A helical minibinder against an Aphanomyces COQ10 START domain protein

The surface covered by the binder was a largely nonpolar patch on the coenzyme Q-binding protein COQ10 START domain-containing protein from Aphanomyces. A helical stretch presented leucine, tryptophan and alanine, nearby loops added prolines, a phenylalanine and a tyrosine, and a strand supplied an arginine. All structures and outcomes described here were computed, so statements about binding express the predicted quality of the interface and were never checked by experiment.

Target sequence: MSFFTSFDSFKTTRIHATSAQVFNVLKRVEHWPVWDVDLKKVTLDTPASTPLNSTKGTLFMKNYGGGEHAFAIQNVDEARHFEYYTRLPGVDSEWYWTWSEHPTDGYVDMKMGVRVHGGAALLWRGALAPFLGSAFDSCLKNFKSLAEHGHVDGQDFTHLYQ

Starting binder sequence, 76 residues: SLEAKKAHIQGKLVTYEALYAIAKAELEDFEAHGGTGHLTPEEEEQLKEIIAAIKMIIKILKEHLQKTKEEIAAAQ

Here is the predicted structure of the unmutated complex.
């Protein structure tokens, strides 16, 4: 029996920065481990001149001791959206950031989330639901601090995001 | 609480390990009978993908359990 199940899980935060500052942090894909609590390293498999929407690479996860996930960046809109596709056993997933700028008030409202779909989606939902919210909140806290002040956990990373 | 989080993860591990054993037994039985029986090639591939998903999920849950145990120890 083919079972079409999907879920979307996300958290939000308010970032006192411009849309351009948010995108500047996101577009530096190999620096994601600075703020993403689950990433050990990110490598790119495509040349540096490759447009972001055609960029592919490998995510190395902290929690798997060498866990490696091929990913492909897609649907980039520099003003409002960034995402990547990765395949997990039994499912397709899109990991995404969406933001809305409020320029008069000097902030961006940002969402970080994942959409999962496929035959094993219920298995993944049952496994991940207890952890996704906390992980997203931790990543967003670091991202917010980085975008606003150039710091994560008191360490200065401004030089990486010129 | 951390103890409640630990118990929750332990309960999920029991469930996914049982699902793993059932799915593996079904695939092994199918393969032992020369691929004859109730599975189409598409169903066999889906079963393999489900087994791979459960295996990866058990690994994730075991890592989270270990981290939770360490957090409990650090809080004592």
């Amino acid at each position: 029996m083919s079972f079409f199940t999907s879920f979307d899980s996300f958290k939000t935060t308010r970032i006192h920065a411009t849309s351009a500052q948010v995108f500047n942090v996101l577009k530096r894909v190999e620096h994601w481990p600075v703020w993403d609590v689950d990433l050990k390293k990110v490598t790119l498999d495509t040349p540096a001149s490759t447009p972001l929407n055609s960029t592919k690479g490998t995510l190395f996860m902290k929690n798997y001791g060498g866990g490696e996930h091929a990913f492909a960046i897609q649907n980039v809109d520099e003003a409002r959206h960034f995402e990547y596709y990765t395949r997990l056993p039994g499912v397709d997933s899109e990991w995404y950031w969406t933001w809305s700028e409020h320029p008069t008030d000097g902030y961006v409202d940002m969402k970080m989330g994942v959409r999962v779909h496929g035959g094993a989606a219920l298995l993944w939902r049952g496994a991940l639901a207890p952890f996704l919210g906390s992980a997203f909140d931790s990543c967003l806290k670091n991202f917010k601090s980085l975008a606003e002040h150039g710091h994560v956990d008191g360490q200065d990373f401004t030089h990486l995001y010129q | 609480s951390l103890e409640a989080k630990k118990a929750h993860i332990q309960g999920k591990l029991v469930t996914y390990e049982a699902l793993y054993a059932i799915a593996k037994a079904e695939l092994e039985d199918f393969e032992a009978h020369g691929g004859t029986g109730h599975l189409t090639p598409e169903e066999e591939e889906q079963l393999k993908e489900i087994i791979a998903a459960i295996k990866m999920i058990i690994k994730i849950l075991k890592e989270h359990l270990q981290k939770t145990k360490e957090e409990i120890a650090a809080a004592q």

The binder met this surface with two helices. Helix 1 lay against target Leu123, Gly126, Ala127, Pro130 and Phe131, while helix 2 ran from target Arg87 and Pro89 across Trp124 to Asn63 and Tyr64. Each mutant was made from, and compared with, the best design up to that point, called the parent sequence. Mutations always refer to the binder.

The p.Lys12Tyr mutant came out behind in the prediction. On helix 1, Lys12 had hydrogen-bonded to the backbone of target Gly126 and rested against Pro130. Tyrosine kept the proline contact but lost the bond, and its rigid ring probably fitted less well than the flexible lysine.

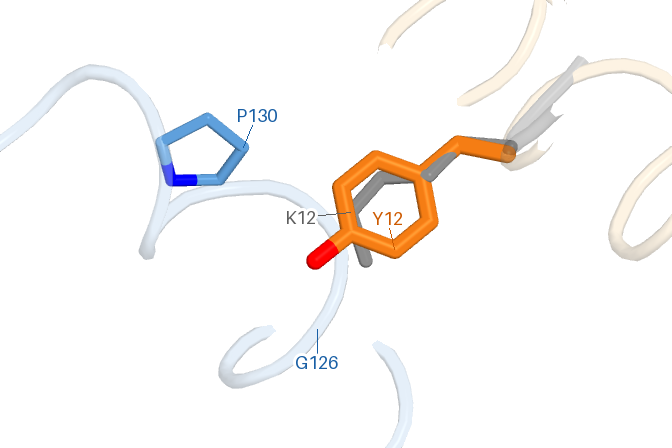
The p.Lys12Tyr mutation, with the old side chain in gray, the new one in orange, and target Gly126 and Pro130 in blue. Here and below, any dashes link polar atoms that lie close in one sampled model; a bond that most other predictions lack is treated as absent in the text.

The mutation p.His64Met was predicted to be advantageous and entered the parent sequence. Both side chains reached from helix 2 to target Phe131, although binder Leu61 lost its packing there in the mutant. A pliable, nonpolar methionine plausibly suited the phenyl ring better than a polar imidazole.

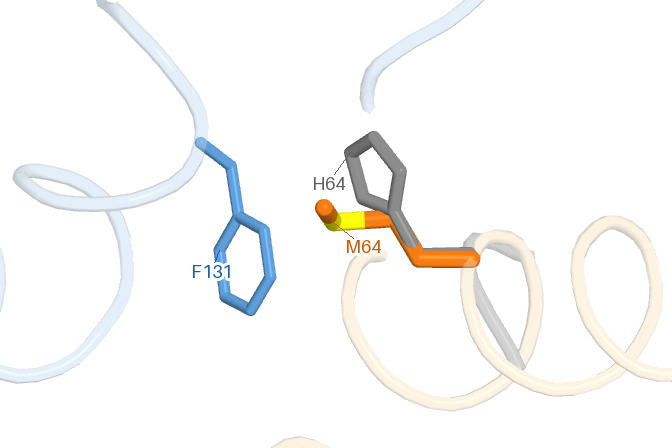
The p.His64Met mutation beside target Phe131.

Together, p.Ala53Trp/p.Met56Phe were predicted to be severely damaging. On helix 2, Ala53 had sat against target Pro89, and Met56 against Pro89 and Trp124. The mutant could not be placed reliably on the target. Two large rings may have overfilled this region, but neither could be blamed individually.

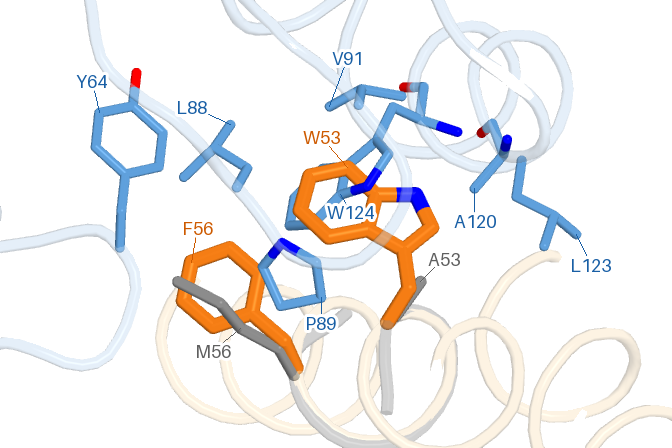
The p.Ala53Trp/p.Met56Phe mutant laid onto the parent's pose, near target Leu88, Pro89, Leu123 and Trp124.

By itself, p.Met56Leu was predicted to be tolerated, leaving the parent sequence in place. Leucine preserved the packing against target Pro89 and Trp124, suggesting that another aliphatic side chain of similar size could serve. Binder Glu63 lost its hydrogen bond to the backbone of target Tyr64 without evident cost.

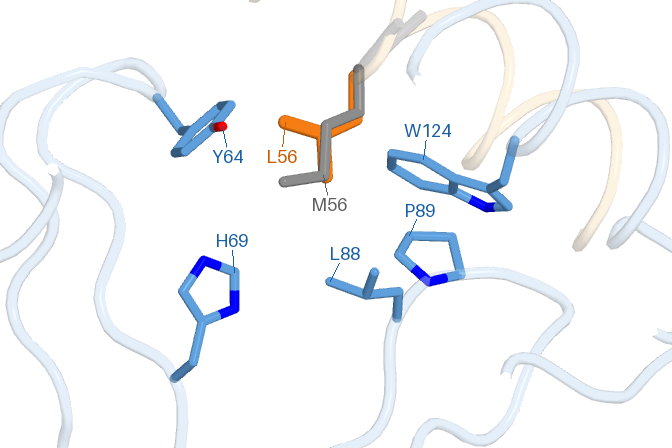
The p.Met56Leu mutation among target Leu88, Pro89 and Trp124.

The pair p.Tyr16Leu/p.Lys59Met was predicted to weaken binding. Tyr16 on helix 1 had lain against target Leu123 and Ala127 and hydrogen-bonded to their backbone, whereas the shorter leucine, lacking a hydroxyl, only grazed Leu123. On helix 2, Met59 sat closer to target Gly65 than lysine had. Losing the tyrosine seemed the likelier cause, although it was not tested separately.

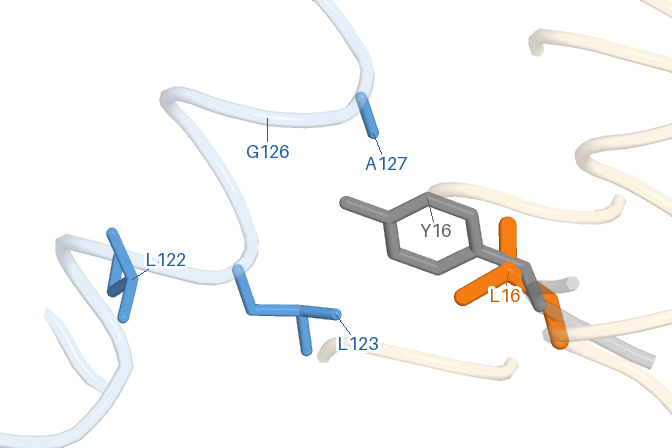
The p.Tyr16Leu mutation with target Leu122, Leu123, Gly126 and Ala127.

With p.Ile57Trp/p.Lys59Met, the design fell far behind in the prediction. Ile57 had occupied the middle of the interface, against target Leu123, Trp124 and Ala127, while Lys59 had only skimmed target Gly65. No dependable binding arrangement emerged. An indole was probably too large for the isoleucine's place, though a contribution from Met59 could not be excluded.

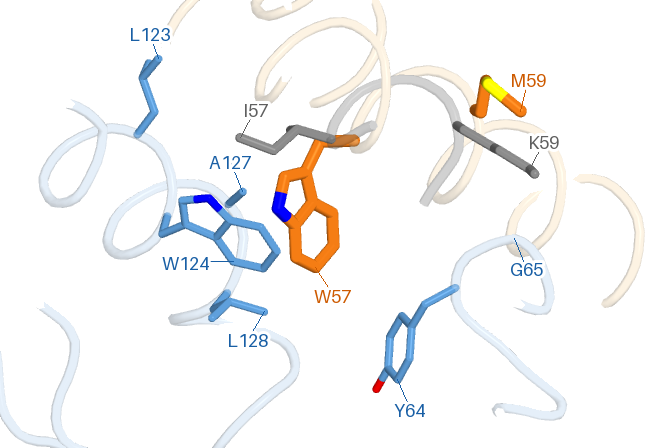
The p.Ile57Trp/p.Lys59Met mutations near target Gly65, Leu123, Trp124 and Ala127.

The prediction was essentially unchanged by p.Ala52Glu, which was not retained. Both alanine and glutamate made only glancing contact with target Pro89. This helix 2 position apparently lay at the rim, where a charged group could remain in water.

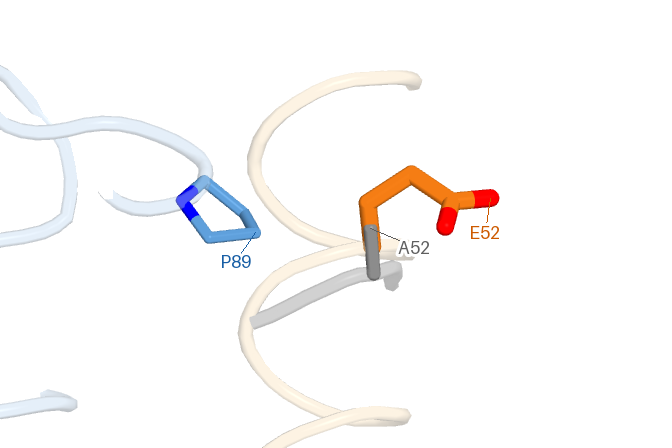
The p.Ala52Glu mutation next to target Pro89.

The p.His8Leu mutant came out ahead in the prediction and became the parent sequence. In the preceding parent, His8 on helix 1 had made no consistent contact with the target. Leucine settled against target Pro130 and Phe131, and binder Tyr16 gained packing against target Gly126. Better coverage of the nonpolar loop was the likely benefit.

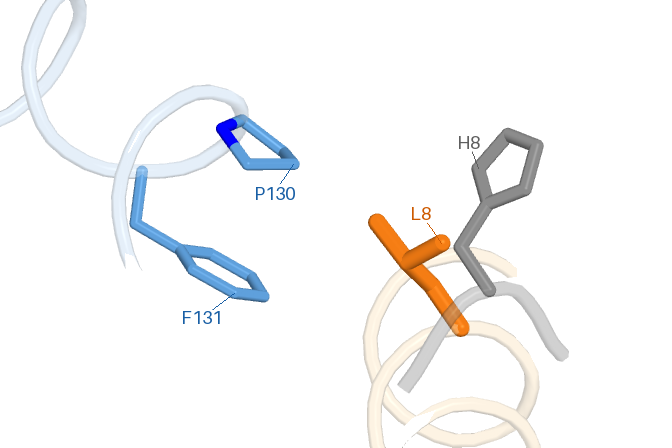
The p.His8Leu mutation with target Pro130 and Phe131.

Weaker binding was predicted for p.Ile54Val/p.Leu61Val, which shortened two side chains on helix 2. Val54 scarcely reached target Leu123, where isoleucine had packed, and Val61 lost leucine's marginal contact with target Ala127. Binder Lys5, Leu8 and Lys12 also came away from target Phe131, while Glu49 and Ala52 gained contacts at target Gly90 and Pro89. The smaller residues may have changed how the helices sat on the surface.

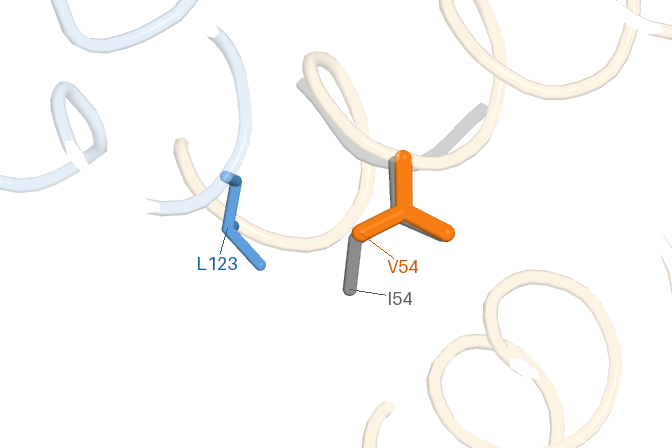
The p.Ile54Val mutation beside target Leu123.

The combination p.Ile50Leu/p.Met56Ile was predicted to weaken binding greatly. On helix 2, Leu50 kept the contact with target Leu123 and added Ala120, but Ile56 retained only Pro89 and no longer reached Trp124. Binder Tyr16 also lost its packing against target Gly126. Since leucine had been tolerated at position 56, branching close to the backbone may have been the difficulty, although the two mutations were not separated.

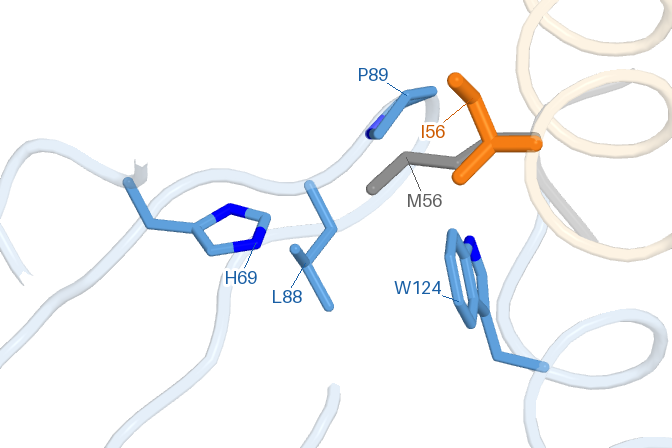
The p.Met56Ile mutation among target His69, Leu88, Pro89 and Trp124.

The p.Ile54Leu mutant came out level in the prediction and was not carried forward. Leucine maintained the packing against target Leu123, suggesting that volume mattered more here than branching. Binder Glu49 and Ala52 gained contacts with target Gly90 and Pro89, while Tyr16 lost its contact with target Gly126.

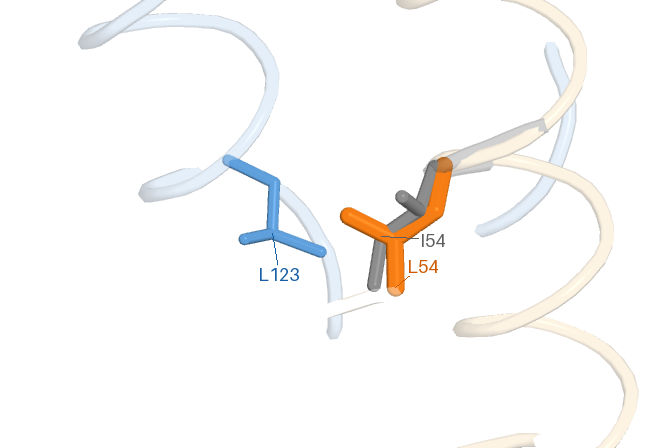
The p.Ile54Leu mutation next to target Leu123.

Introduced into the parent sequence that now carried Leu8 and Met64, p.Lys12Tyr was predicted to be strongly damaging. Tyrosine again kept target Pro130 and forfeited the hydrogen bond to Gly126, but it also gave up the contact that lysine now made with Phe131. Binder Leu8 and Tyr16 lost packing against target Phe131 and Gly126, respectively. The larger penalty may have reflected a more closely fitted helix 1 with more to lose.

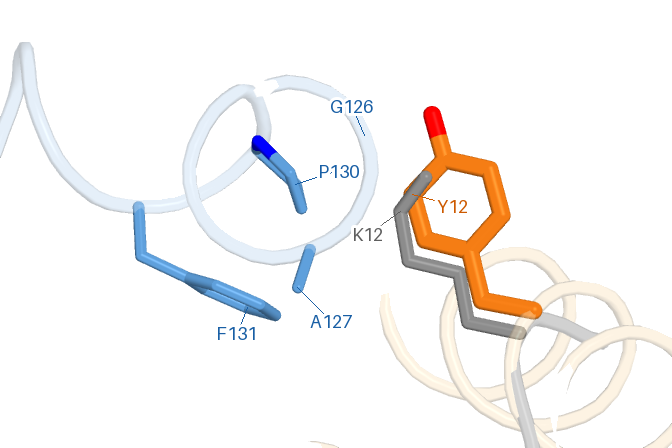
The p.Lys12Tyr mutation with target Gly126, Ala127, Pro130 and Phe131.

The prediction placed p.Lys12Phe far behind the parent sequence. Phenylalanine touched both target Pro130 and Phe131 but could not hydrogen-bond to Gly126. Around it, binder Lys5, Leu8 and Tyr16 lost contacts with target Phe131, Pro130 and Gly126, respectively, as though the ring had unsettled its neighbors.

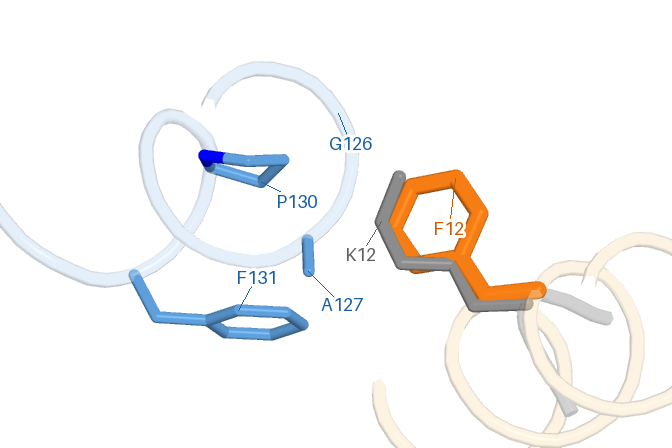
The p.Lys12Phe mutation near target Gly126, Ala127, Pro130 and Phe131.

The double mutation p.Lys12Leu/p.Ile54Leu was predicted to be tolerated, though it was not adopted. Leu12 kept target Phe131 while losing Pro130 and the bond to Gly126. Leu54 still met target Leu123, with the same surrounding shifts as when it was tested alone. The hydrogen bond therefore appeared dispensable in this setting, and the aromatic residues at position 12 had probably suffered from their shape and bulk.

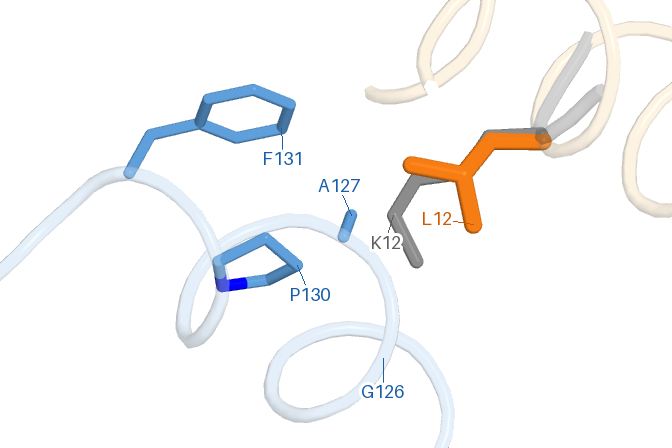
The p.Lys12Leu mutation with target Gly126, Ala127, Pro130 and Phe131.

For p.Ile9Arg, much weaker binding was predicted. Arginine still reached from helix 1 to target Phe131, as isoleucine had, but binder Lys5, Leu8 and Lys12 all lost that ring. A new hydrogen bond from binder Lys59 to the backbone of target Gly65 did not compensate. The long, charged side chain probably disrupted the nonpolar cluster around the phenylalanine.

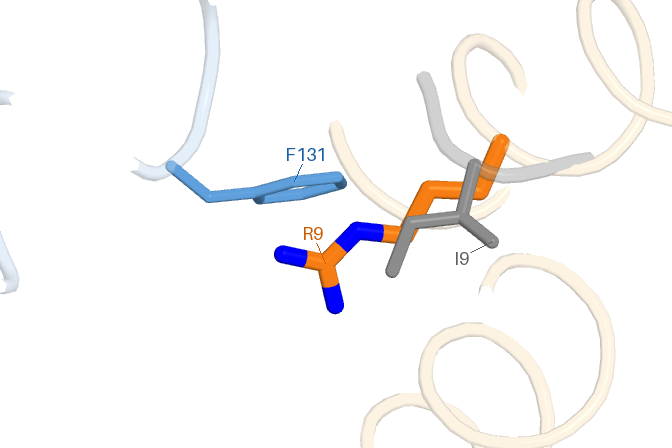
The p.Ile9Arg mutation beside target Phe131.

The pair p.Ile50Asn/p.Glu63Ala was predicted to strengthen binding, and both mutations joined the parent sequence. Asn50 stayed against target Leu123. Farther along helix 2, Ala63 kept target Tyr64 but gave up glutamate's packing against Gly65 and its hydrogen bonds to the backbone of both. Binder Gln46, Glu49 and Ala53 gained contacts with target Gly119, Gly90 and Trp124, respectively. The helix may have seated more closely, but neither mutation could be credited alone.

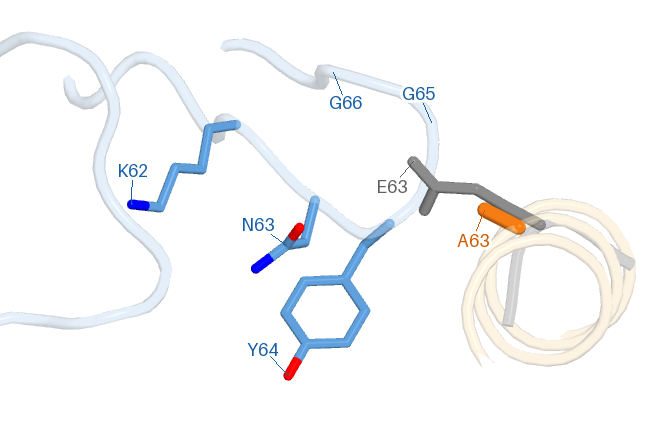
The p.Glu63Ala mutation near target Asn63, Tyr64 and Gly65.

The mutation p.Met64Ile was neutral in the prediction, so methionine remained. Isoleucine likewise bridged target Tyr64 and Phe131, consistent with a general preference for nonpolar residues here. Binder Leu8 and Lys12 lost target Phe131, and Lys67 lost its hydrogen bond to target Asn63. The contacts did not explain why these losses cost so little.

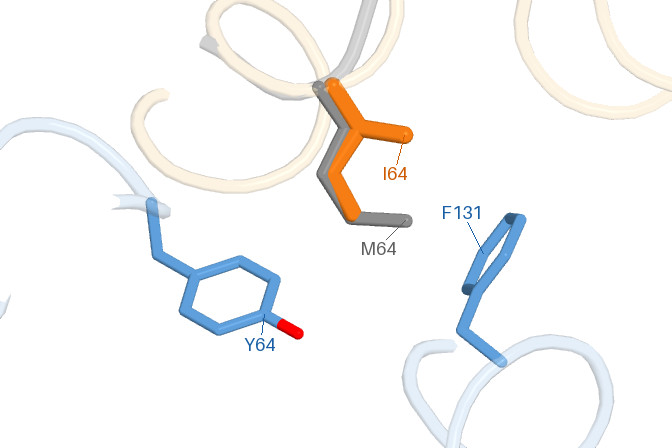
The p.Met64Ile mutation with target Tyr64 and Phe131.

The p.Ala53Val mutant came out behind in the prediction. Valine kept alanine's contacts with target Pro89 and Trp124 and added Ala120 and Leu123, yet binder Lys12 and Ala63 lost target Phe131 and Tyr64, respectively. Extra bulk may have propped the helix away from the surface, a reading also compatible with the earlier mutant containing Trp53.

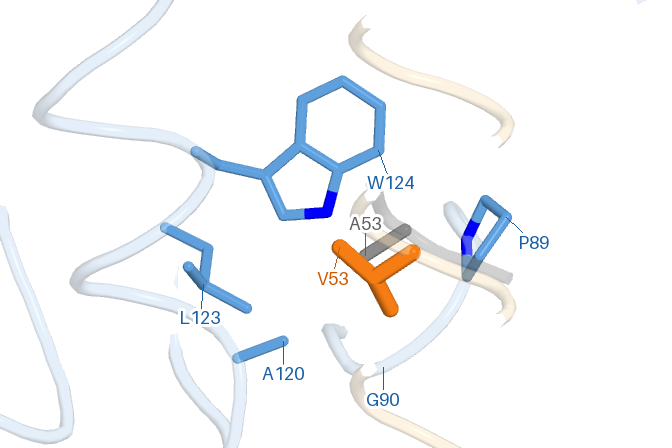
The p.Ala53Val mutation among target Pro89, Ala120, Leu123 and Trp124.

The best design overall carried p.His8Leu/p.Ile50Asn/p.Glu63Ala/p.His64Met. It came out far ahead of the starting binder in the prediction, and its interface was modelled with confidence.

Its sequence was: SLEAKKALIQGKLVTYEALYAIAKAELEDFEAHGGTGHLTPEEEEQLKENIAAIKMIIKILKAMLQKTKEEIAAAQ

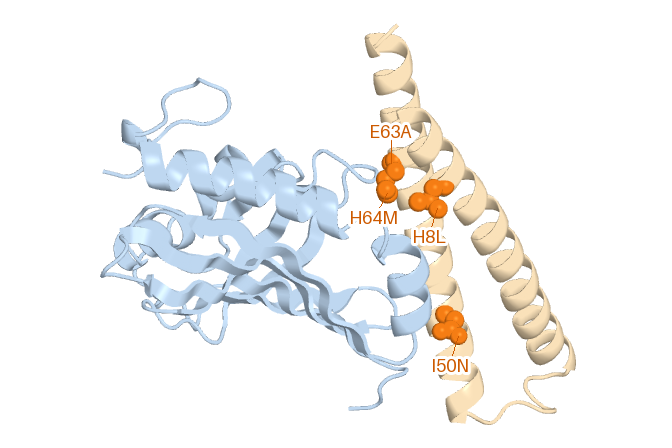
The whole final complex, with the target in pale blue, the binder in pale orange, and side chains that differ from the start as orange spheres.

Taken together, the predictions favored a binder that surrounded target Phe131 with aliphatic side chains: leucine at position 8, isoleucine at 9, and methionine or isoleucine at 64. Position 12 suited lysine and accepted leucine in the pairing tested. Tyrosine appeared valuable at 16, where it combined packing with hydrogen bonds to the target backbone. Over target Pro89, Leu123 and Trp124, the preferred helix 2 offered a small alanine at 53, isoleucine or leucine at 54, methionine or leucine at 56, and isoleucine at 57. The best design also kept Ile60 against target Tyr64 and Trp124, and a salt bridge from Glu49 to target Arg87, although neither binder position was varied. Toward the edges, binder Asn50 and Ala63 were favored as a pair.

The predictions disfavored aromatic rings at binder position 12, arginine at 9 and added bulk at 53. Evidence from paired mutations also argued against large rings at 56 and 57, isoleucine at 56, and shortening 54 and 61 together. On this surface, a side chain that touched more of the target was not necessarily better, and predicted binding seemed to depend more on sizes and shapes that let both helices stay seated at once.